The helical surface of the alphaproteobacterial chaperone modulatory protein CbpM posed a problem of mixed chemistry. Its leucines and other nonpolar side chains lay among arginines, histidines and acidic residues, so a binder had to cover the oily patches without stranding polar groups away from water.

Target sequence: MTDAYAPEQVIESVTSLTAERLSHFERLRIVTPVSTSEGPRYRTLDVRRITLLCELTDDFEVNEDALVIIMSLLDQLHGAHSRLEQVMQAIGAEPSEIKLRLSQRLAEGGIDD

Starting minibinder, 75 residues: DEEEELEEAIAEARGIFDVALQKASELSRTSSLSPEELAEEIWDIFADALKAALRILISALQRVRRRRRRRRRRR

A model of the two together, with the target as the first chain:
């Protein structure tokens, strides 16, 4: 864990965030801080997710049901991309002949779904 | 008509995500960031794409609503 933010630090760093709004996002289970002996701590990614939550609510008037759905789908997109990149890195460790064949097949056939 | 406007907006929004995926993949290939830092930057790329797509879709829906209100006010 490279960065761990206290609730006060998160509230200071995110525009329009209040303790009440942060608590609300936690009750919706969109934000889950790490419990520590000093209290809850938030990762840097949590802070970025909270920033988006405030923007969706304030600027786009996204309701709570839609907010939960949108964040779930965005989390899934983010995770799927990360897993795909891990696969591509593993392929990149293969001999140049295999990499060239794979690149050629992808360019020729397009990408399914 | 209204269906064409919405279809065009959906296509534009899809293009925004295509660009975002391309940016995220390029960053993953060229970056020396730690895995955690990379995840943070890729999140921002997708979050920005989402906001841009929402603006396009909401704008299209508002134009459709205005045209429907005008039609209803005619006798």
């Amino acid at each position: 864990m490279t960065d761990a933010y206290a609730p006060e630090q998160v509230i200071e760093s995110v525009t329009s965030l209040t303790a009440e709004r942060l608590s609300h996002f936690e009750r919706l289970r969109i934000v889950t801080p790490v419990s520590t002996s000093e209290g809850p701590r938030y990762r840097t990614l949590d802070v970025r997710r909270i920033t988006l939550l405030c923007e969706l609510t304030d600027d786009f008037e996204v309701n709570e049901d839609a907010l939960v759905i949108i964040m779930s789908l965005l989390d899934q997109l983010h995770g799927a991309h990360s897993r795909l990149e891990q696969v591509m890195q593993a392929i990149g460790a293969e001999p140049s002949e295999i990499k060239l064949r794979l690149s050629q097949r992808l360019a020729e056939g397009g990408i399914d779904d | 008509d209204e269906e064409e406007e919405l279809e065009e907006a959906i296509a534009e929004a899809r293009g925004i995500f295509d660009v975002a995926l391309q940016k995220a993949s390029e960053l993953s290939r060229t970056s020396s960031l730690s895995p955690e830092e990379l995840a943070e930057e890729i999140w921002d790329i997708f979050a920005d794409a989402l906001k841009a797509a929402l603006r396009i879709l909401i704008s299209a829906l508002q134009r459709v609503r205005r045209r429907r209100r005008r039609r209803r006010r005619r006798r």

All structures and binding effects here were computed estimates, untested by experiment. Each trial mutated the template, meaning the best design so far. Mutated residues belong to the binder, and their contact partners to the target.

## Trial 1

Trp43Asn, Phe46Leu and Ile58Phe altered binder helix 2. Trp43 had nestled among Leu45, Arg49, Leu52, Met71, Leu74, Asp75 and His78; Phe46 had met Leu77, His78 and His81, and Ile58 had met Phe60. The mutations greatly weakened predicted binding. The binder could no longer be placed reliably, plausibly because two aromatic anchors were gone.

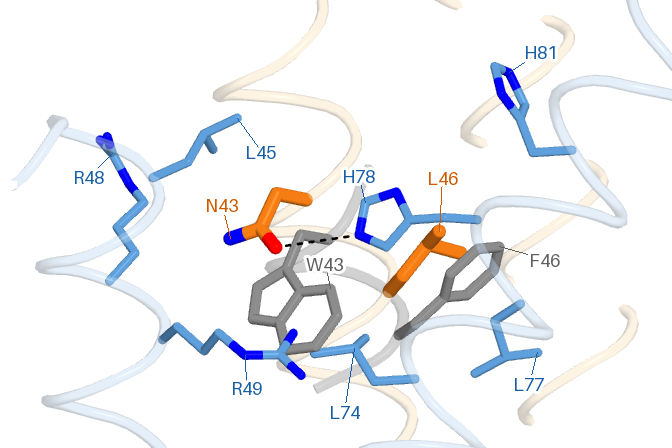
Trp43Asn and Phe46Leu, old side chains gray and new orange, with target Leu45, Leu77 and His78 in blue. Each close-up shows one of several predicted models, with close polar atoms joined by dashes; a bond that most other predictions lack is treated as absent in the text.

## Trial 2

Glu36Asp and Glu40Val replaced helix 2 glutamates, the first hydrogen-bonded to Thr2, the second lying against Thr44, Leu45 and Arg48. Predicted binding moved upward, and both mutations entered the template. Asp36 formed a salt bridge with Arg43, while Val40 kept the same neighbors, perhaps covering them without the cost of dehydrating a carboxylate.

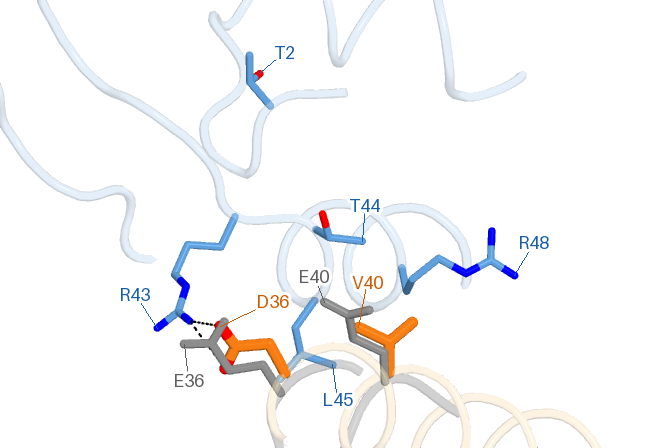
Glu40Val and Glu36Asp with target Arg43, Leu45 and Arg48.

## Trial 3

Ala24Thr changed a helix 1 contact with His81, Trp43Leu shrank the ring between Leu45 and His78, and Ile58Tyr enlarged a residue grazing Phe60. With these introduced, modeled binding was much looser. Thr24 hydrogen-bonded to His81 and Tyr58 met Phe60, but Leu43 no longer reached Leu52, Met71, Leu74, Asp75 or His78, which probably outweighed those gains.

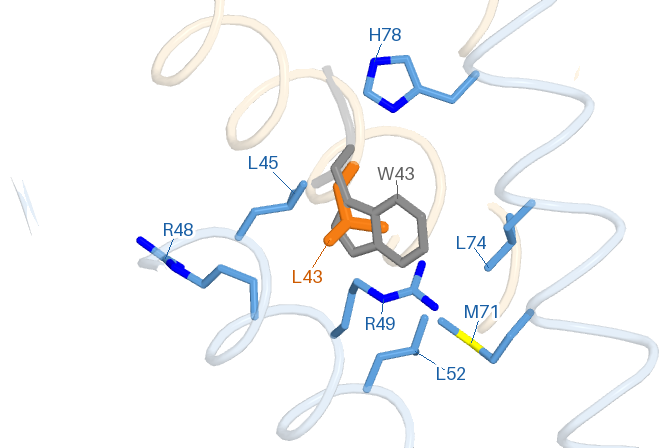
Trp43Leu with target Leu45, Leu74 and His78.

## Trial 4

Phe17Met, Ser25Gln and Arg29Asn in helix 1 accompanied Ala39Ile in helix 2. Phe17 had covered Leu77, Ser25 had hydrogen-bonded to His81 and Glu85, Arg29 had brushed Glu85, and Ala39 had shared a backbone hydrogen bond with His78. Carrying these, the binder's predicted affinity fell sharply. Ile39 added packing against His78, but Met17 scarcely reached Leu77 and Gln25 lost serine's bonds, suggesting a loosened helix 1.

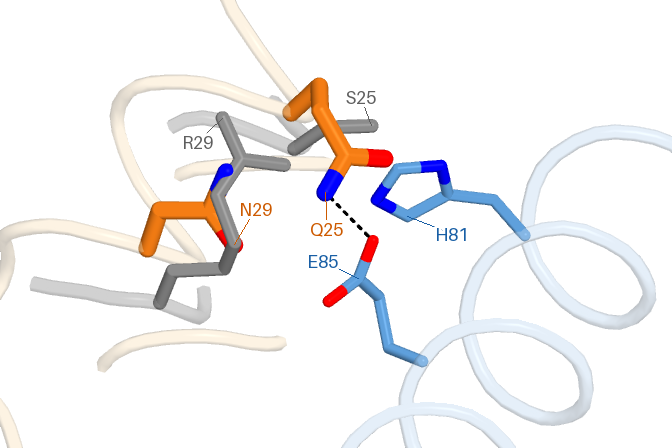
Ser25Gln and Arg29Asn with target His81 and Glu85.

## Trial 5

Asp44Asn and Leu54Phe changed helix 2's salt bridge to Arg48 and a contact with Phe60. Incorporating them reduced computed affinity. Phe54 additionally reached Leu56 and Ile70, but Asn44 offered Arg48 only a hydrogen bond. Lost charge pairing or awkward bulk could have been responsible.

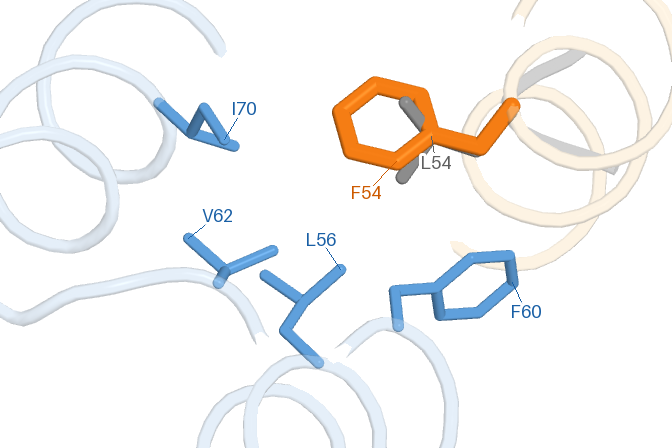
Leu54Phe with target Leu56, Phe60 and Ile70.

## Trial 6

Phe17Trp, Val40Thr, Leu50Ile and Arg55Tyr replaced residues touching, respectively, Leu77, the Leu45 patch, Leu56 with Ile70, and Phe60. The set weakened predicted binding severely. Thr40 retained only Arg48, Ile50 traded Leu56 for Leu74, and Tyr55 hardly met Phe60. Thinner nonpolar coverage was a likely cause.

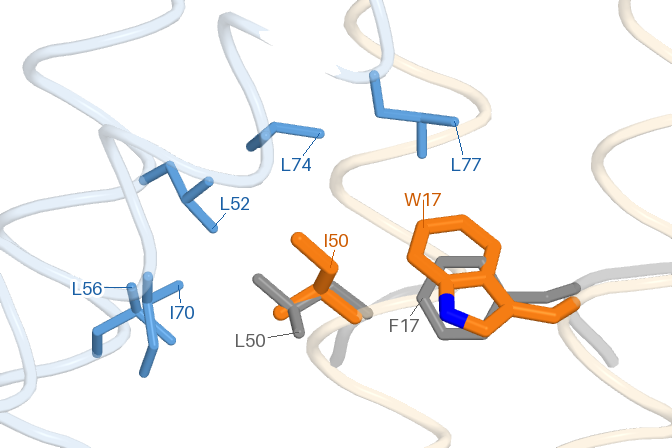
Leu50Ile and Phe17Trp with target Leu56, Ile70 and Leu77.

## Trial 7

Ala39Glu, Ile42Thr and Trp43Phe changed helix 2 residues surrounding target His78; Ile42 had also touched His81. The predicted direction of binding was upward, and all three joined the template. Glu39 lay against Leu45 and His78, Thr42 hydrogen-bonded to His78, and Phe43 kept much of tryptophan's packing, adding a backbone hydrogen bond to His78. Histidine is both aromatic and polar, which may explain why this mixture suited it.

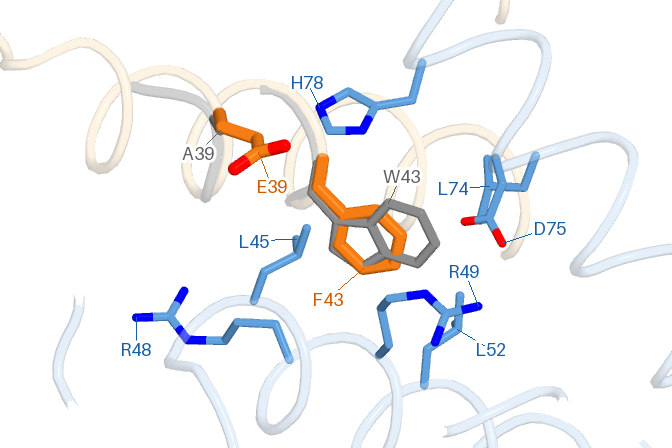
Trp43Phe and Ala39Glu with target Leu45, Leu74 and His78.

## Trial 8

Ser25Tyr, Glu39Thr, Phe43Gln and Lys51Arg altered the partner of His81 and Glu85, two neighbors of His78, and a salt bridge to Glu55. Introducing them gave far looser modeled binding. Arg51 kept the bridge, but Tyr25 exchanged hydrogen bonds for contact with Leu84 and Met88, and Gln43 packed only against Leu45, though it hydrogen-bonded to His78. An amide was probably a poor substitute for the ring.

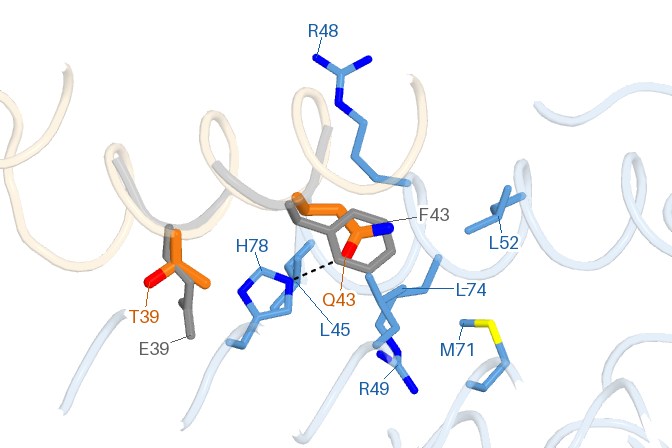
Phe43Gln and Glu39Thr with target Leu45, Leu52 and His78.

## Trial 9

Gln22Arg and Arg72Gly changed one residue in each helix, neither in lasting contact with the target. With both, expected affinity held steady, and the template stayed. Neither replacement engaged the target, consistent with that indifference.

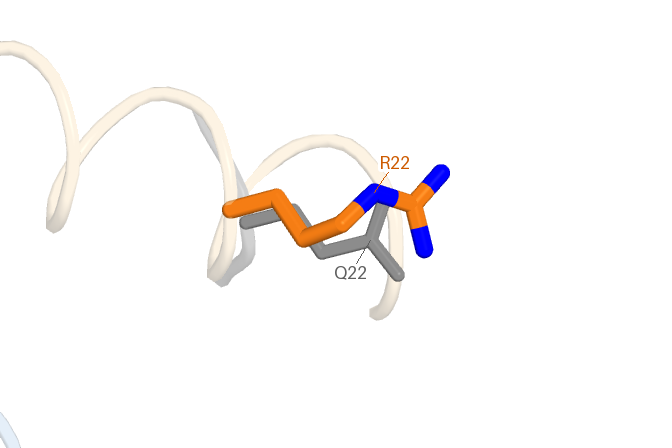
Gln22Arg, with no target residue near enough to draw.

## Trial 10

Ser25Gln, Phe46Thr and Leu50Phe replaced the serine bonded to His81, the ring over Leu77, His78 and His81, and the leucine against Leu56 and Ile70. Incorporating them cut predicted affinity steeply. Phe50 kept leucine's partners, but Gln25 made no hydrogen bonds to the target and Thr46 merely skimmed Leu74 and Leu77, presumably leaving a gap.

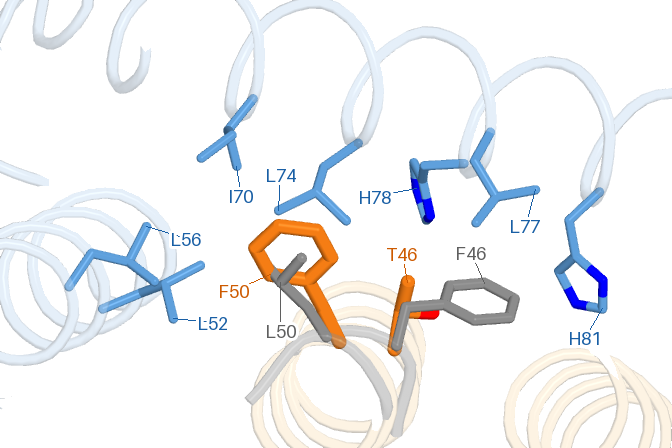
Leu50Phe and Phe46Thr with target Leu56, Leu77 and His81.

## Trial 11

Ser28Thr, Glu39Val and Asp44Gly changed residues contacting Glu85, Leu45 with His78, and Arg48, respectively. They weakened predicted binding. Thr28 and Val39 preserved their contacts, whereas Gly44 lost the salt bridge. That loss, or glycine's poor helix propensity, offered a plausible explanation.

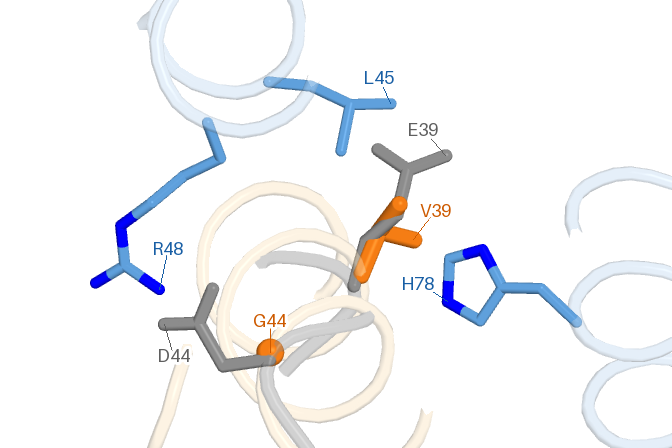
Glu39Val and Asp44Gly with target Leu45, Arg48 and His78.

## Trial 12

Phe17Trp, Ala24Thr and Arg55Leu altered contacts with Leu77, His81 and Phe60, respectively. Computed binding moved downward. Thr24 gained a hydrogen bond to His81 as binder Ser25 lost its own, suggesting competition. Binder Arg29 also lost the template's salt bridge to Glu85, and Leu55 scarcely reached Phe60.

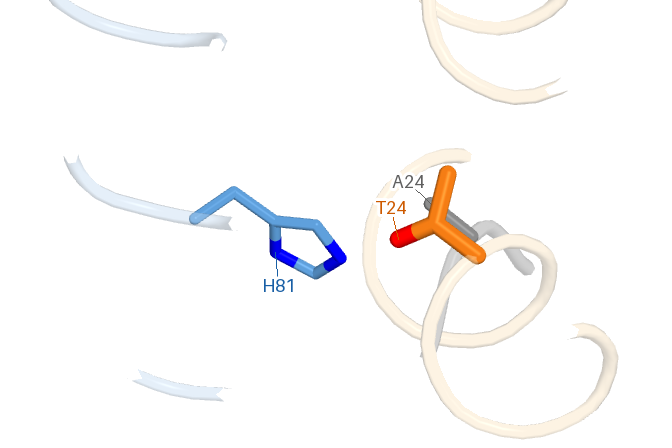
Ala24Thr with target His81.

## Trial 13

Phe43Tyr, Ala47Val, Lys51Arg and Ile58Met ran along helix 2. Phe43, Ala47 and Lys51 had all touched Leu52, and Lys51 and Ile58 had touched Phe60. With these introduced, predicted binding was much looser. Tyr43 lost Leu52 and the backbone bond to His78, Arg51 retained only Glu55, and Met58 just grazed Phe60. Extra bulk may have disturbed the helix's fit.

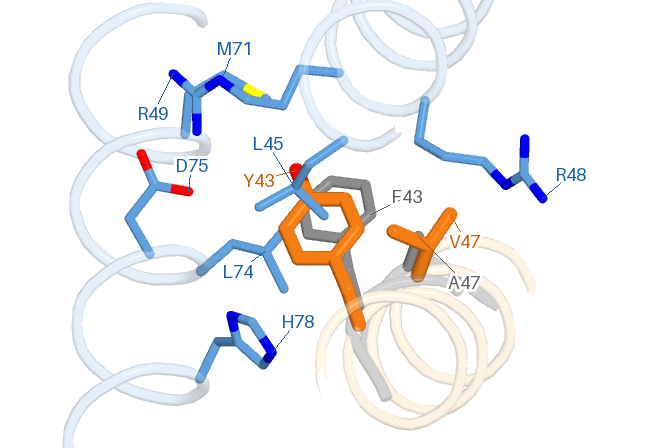
Phe43Tyr and Ala47Val with target Leu45, Leu74 and His78.

## Trial 14

Ser25Asn and Leu54Trp enlarged the partner of His81 and Glu85 and a neighbor of Phe60. Carrying both, the binder's expected affinity fell. Trp54 additionally reached Val62 and Ile70, but Asn25 bonded only to His81, and binder Arg29 lost its bridge to Glu85. Broader packing apparently could not repay the polar losses.

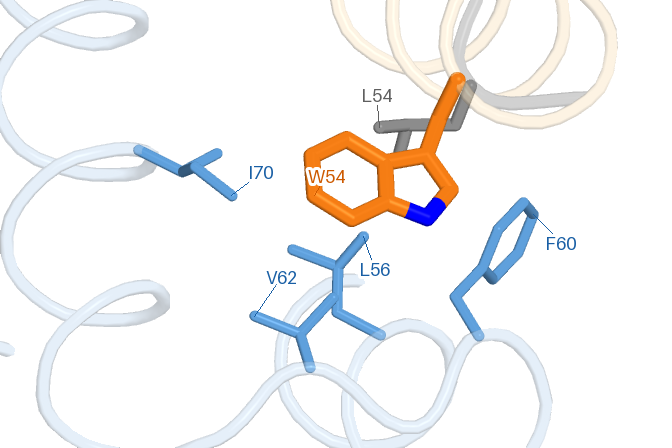
Leu54Trp with target Phe60, Val62 and Ile70.

## Trial 15

Phe43Trp and Ile58Leu changed the ring beside His78 and a contact with Phe60, while Asp48Glu and Arg66Ala changed residues without steady partners. Incorporating them left predicted affinity essentially unaltered, and none was kept. Trp43 gained Met71 and Asp75 but lost Arg48 and Leu52, and Leu58 only brushed Phe60. Either ring seemed acceptable at position 43.

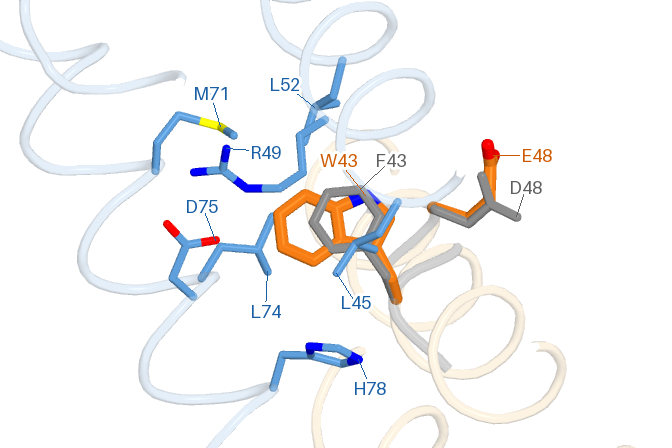
Phe43Trp and Asp48Glu with target Met71, Asp75 and His78.

## Trial 16

Asp36Glu, Lys51Glu and Ile58Val replaced a residue by then only grazing Thr2, the lysine paired with Glu55, and a neighbor of Phe60. They greatly weakened modeled binding. Glu36 sat near Asp3 and Glu51 near Glu55, making charge repulsion a likely cause; Val58 also largely lost Phe60.

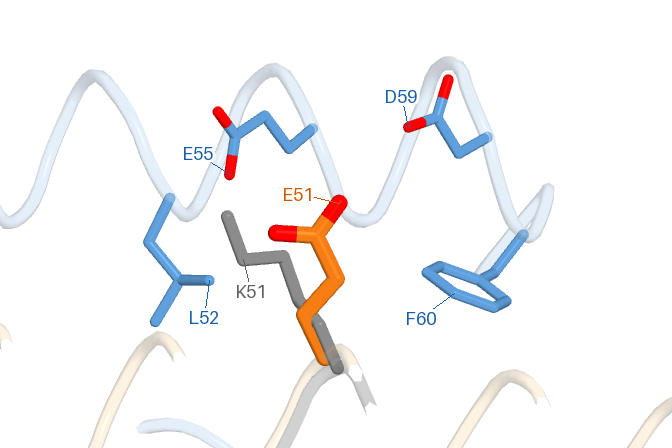
Lys51Glu with target Glu55, Asp59 and Phe60.

## Trial 17

Asp18Met, Gln22Arg and Glu26Tyr in helix 1, with Ser59Pro in helix 2, changed residues lacking persistent target contacts. Predicted binding moved upward, and all four entered the template. The replacements made no steady contacts either, so the interface did not explain the gain.

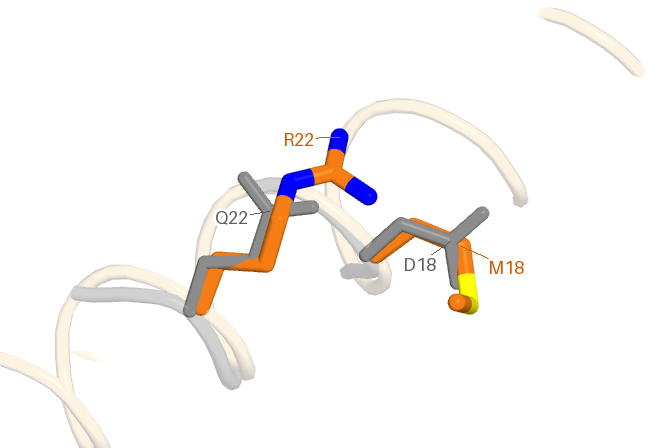
Asp18Met and Gln22Arg, with no target residue near enough to draw.

## Trial 18

Leu21Ile, Glu39Gly and Val40His changed a residue skimming Leu77 and His81 and two that rested against Leu45. Introducing them gave looser predicted binding. His40 kept valine's partners and added a backbone hydrogen bond to Arg48, but Gly39 lost Leu45 and may have destabilized helix 2.

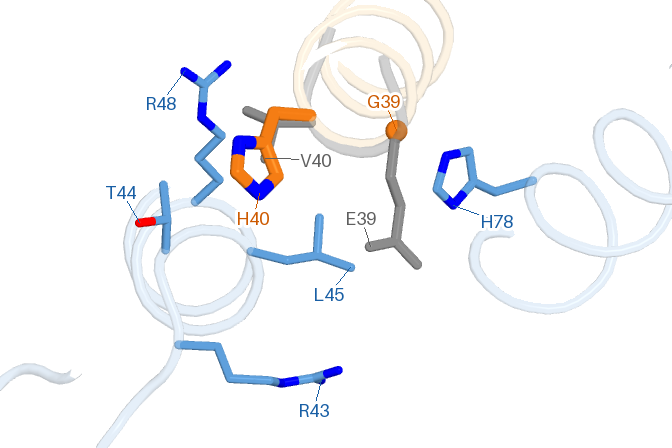
Val40His and Glu39Gly with target Leu45, Arg48 and His78.

## The resulting design

The best design came from trial 17 and was predicted to bind far better than the start. It carried Asp18Met, Gln22Arg, Glu26Tyr, Glu36Asp, Ala39Glu, Glu40Val, Ile42Thr, Trp43Phe and Ser59Pro.

Final sequence: DEEEELEEAIAEARGIFMVALRKASYLSRTSSLSPDELEVETFDIFADALKAALRILIPALQRVRRRRRRRRRRR

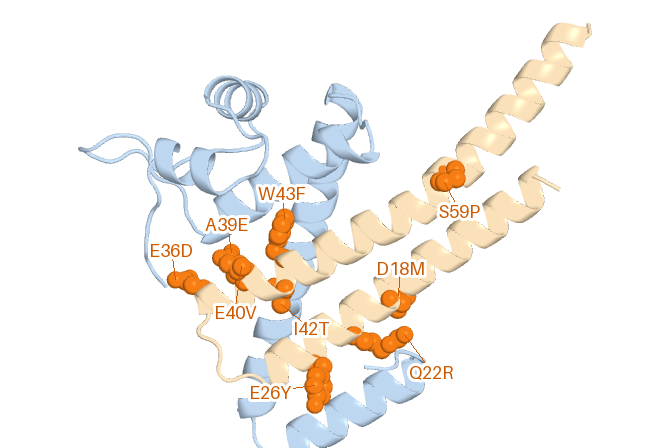
The final complex, with target pale blue, binder pale orange and side chains differing from the start as orange spheres.

Because mutations always came in groups, preferences at single positions remained inferences. The predictions favored an aromatic center on binder helix 2: phenylalanine or tryptophan at 43, between target Leu45, Leu74 and His78, and phenylalanine at 46. Around it, they favored nonpolar cover from binder Phe17, Val40, Ala47, Leu50, Leu54 and Ile58, with Arg55 also resting on target Phe60.

The favored polar pairings joined binder Ser25 to target His81 and Glu85, Thr42 to His78, Arg29 to Glu85, Asp44 to Arg48, and Lys51 to Glu55. The predictions argued against smaller or more polar side chains at binder positions 43 and 46, larger ones at 25 and 54, glycine at 39 or 44, and acidic residues facing the target's own carboxylates.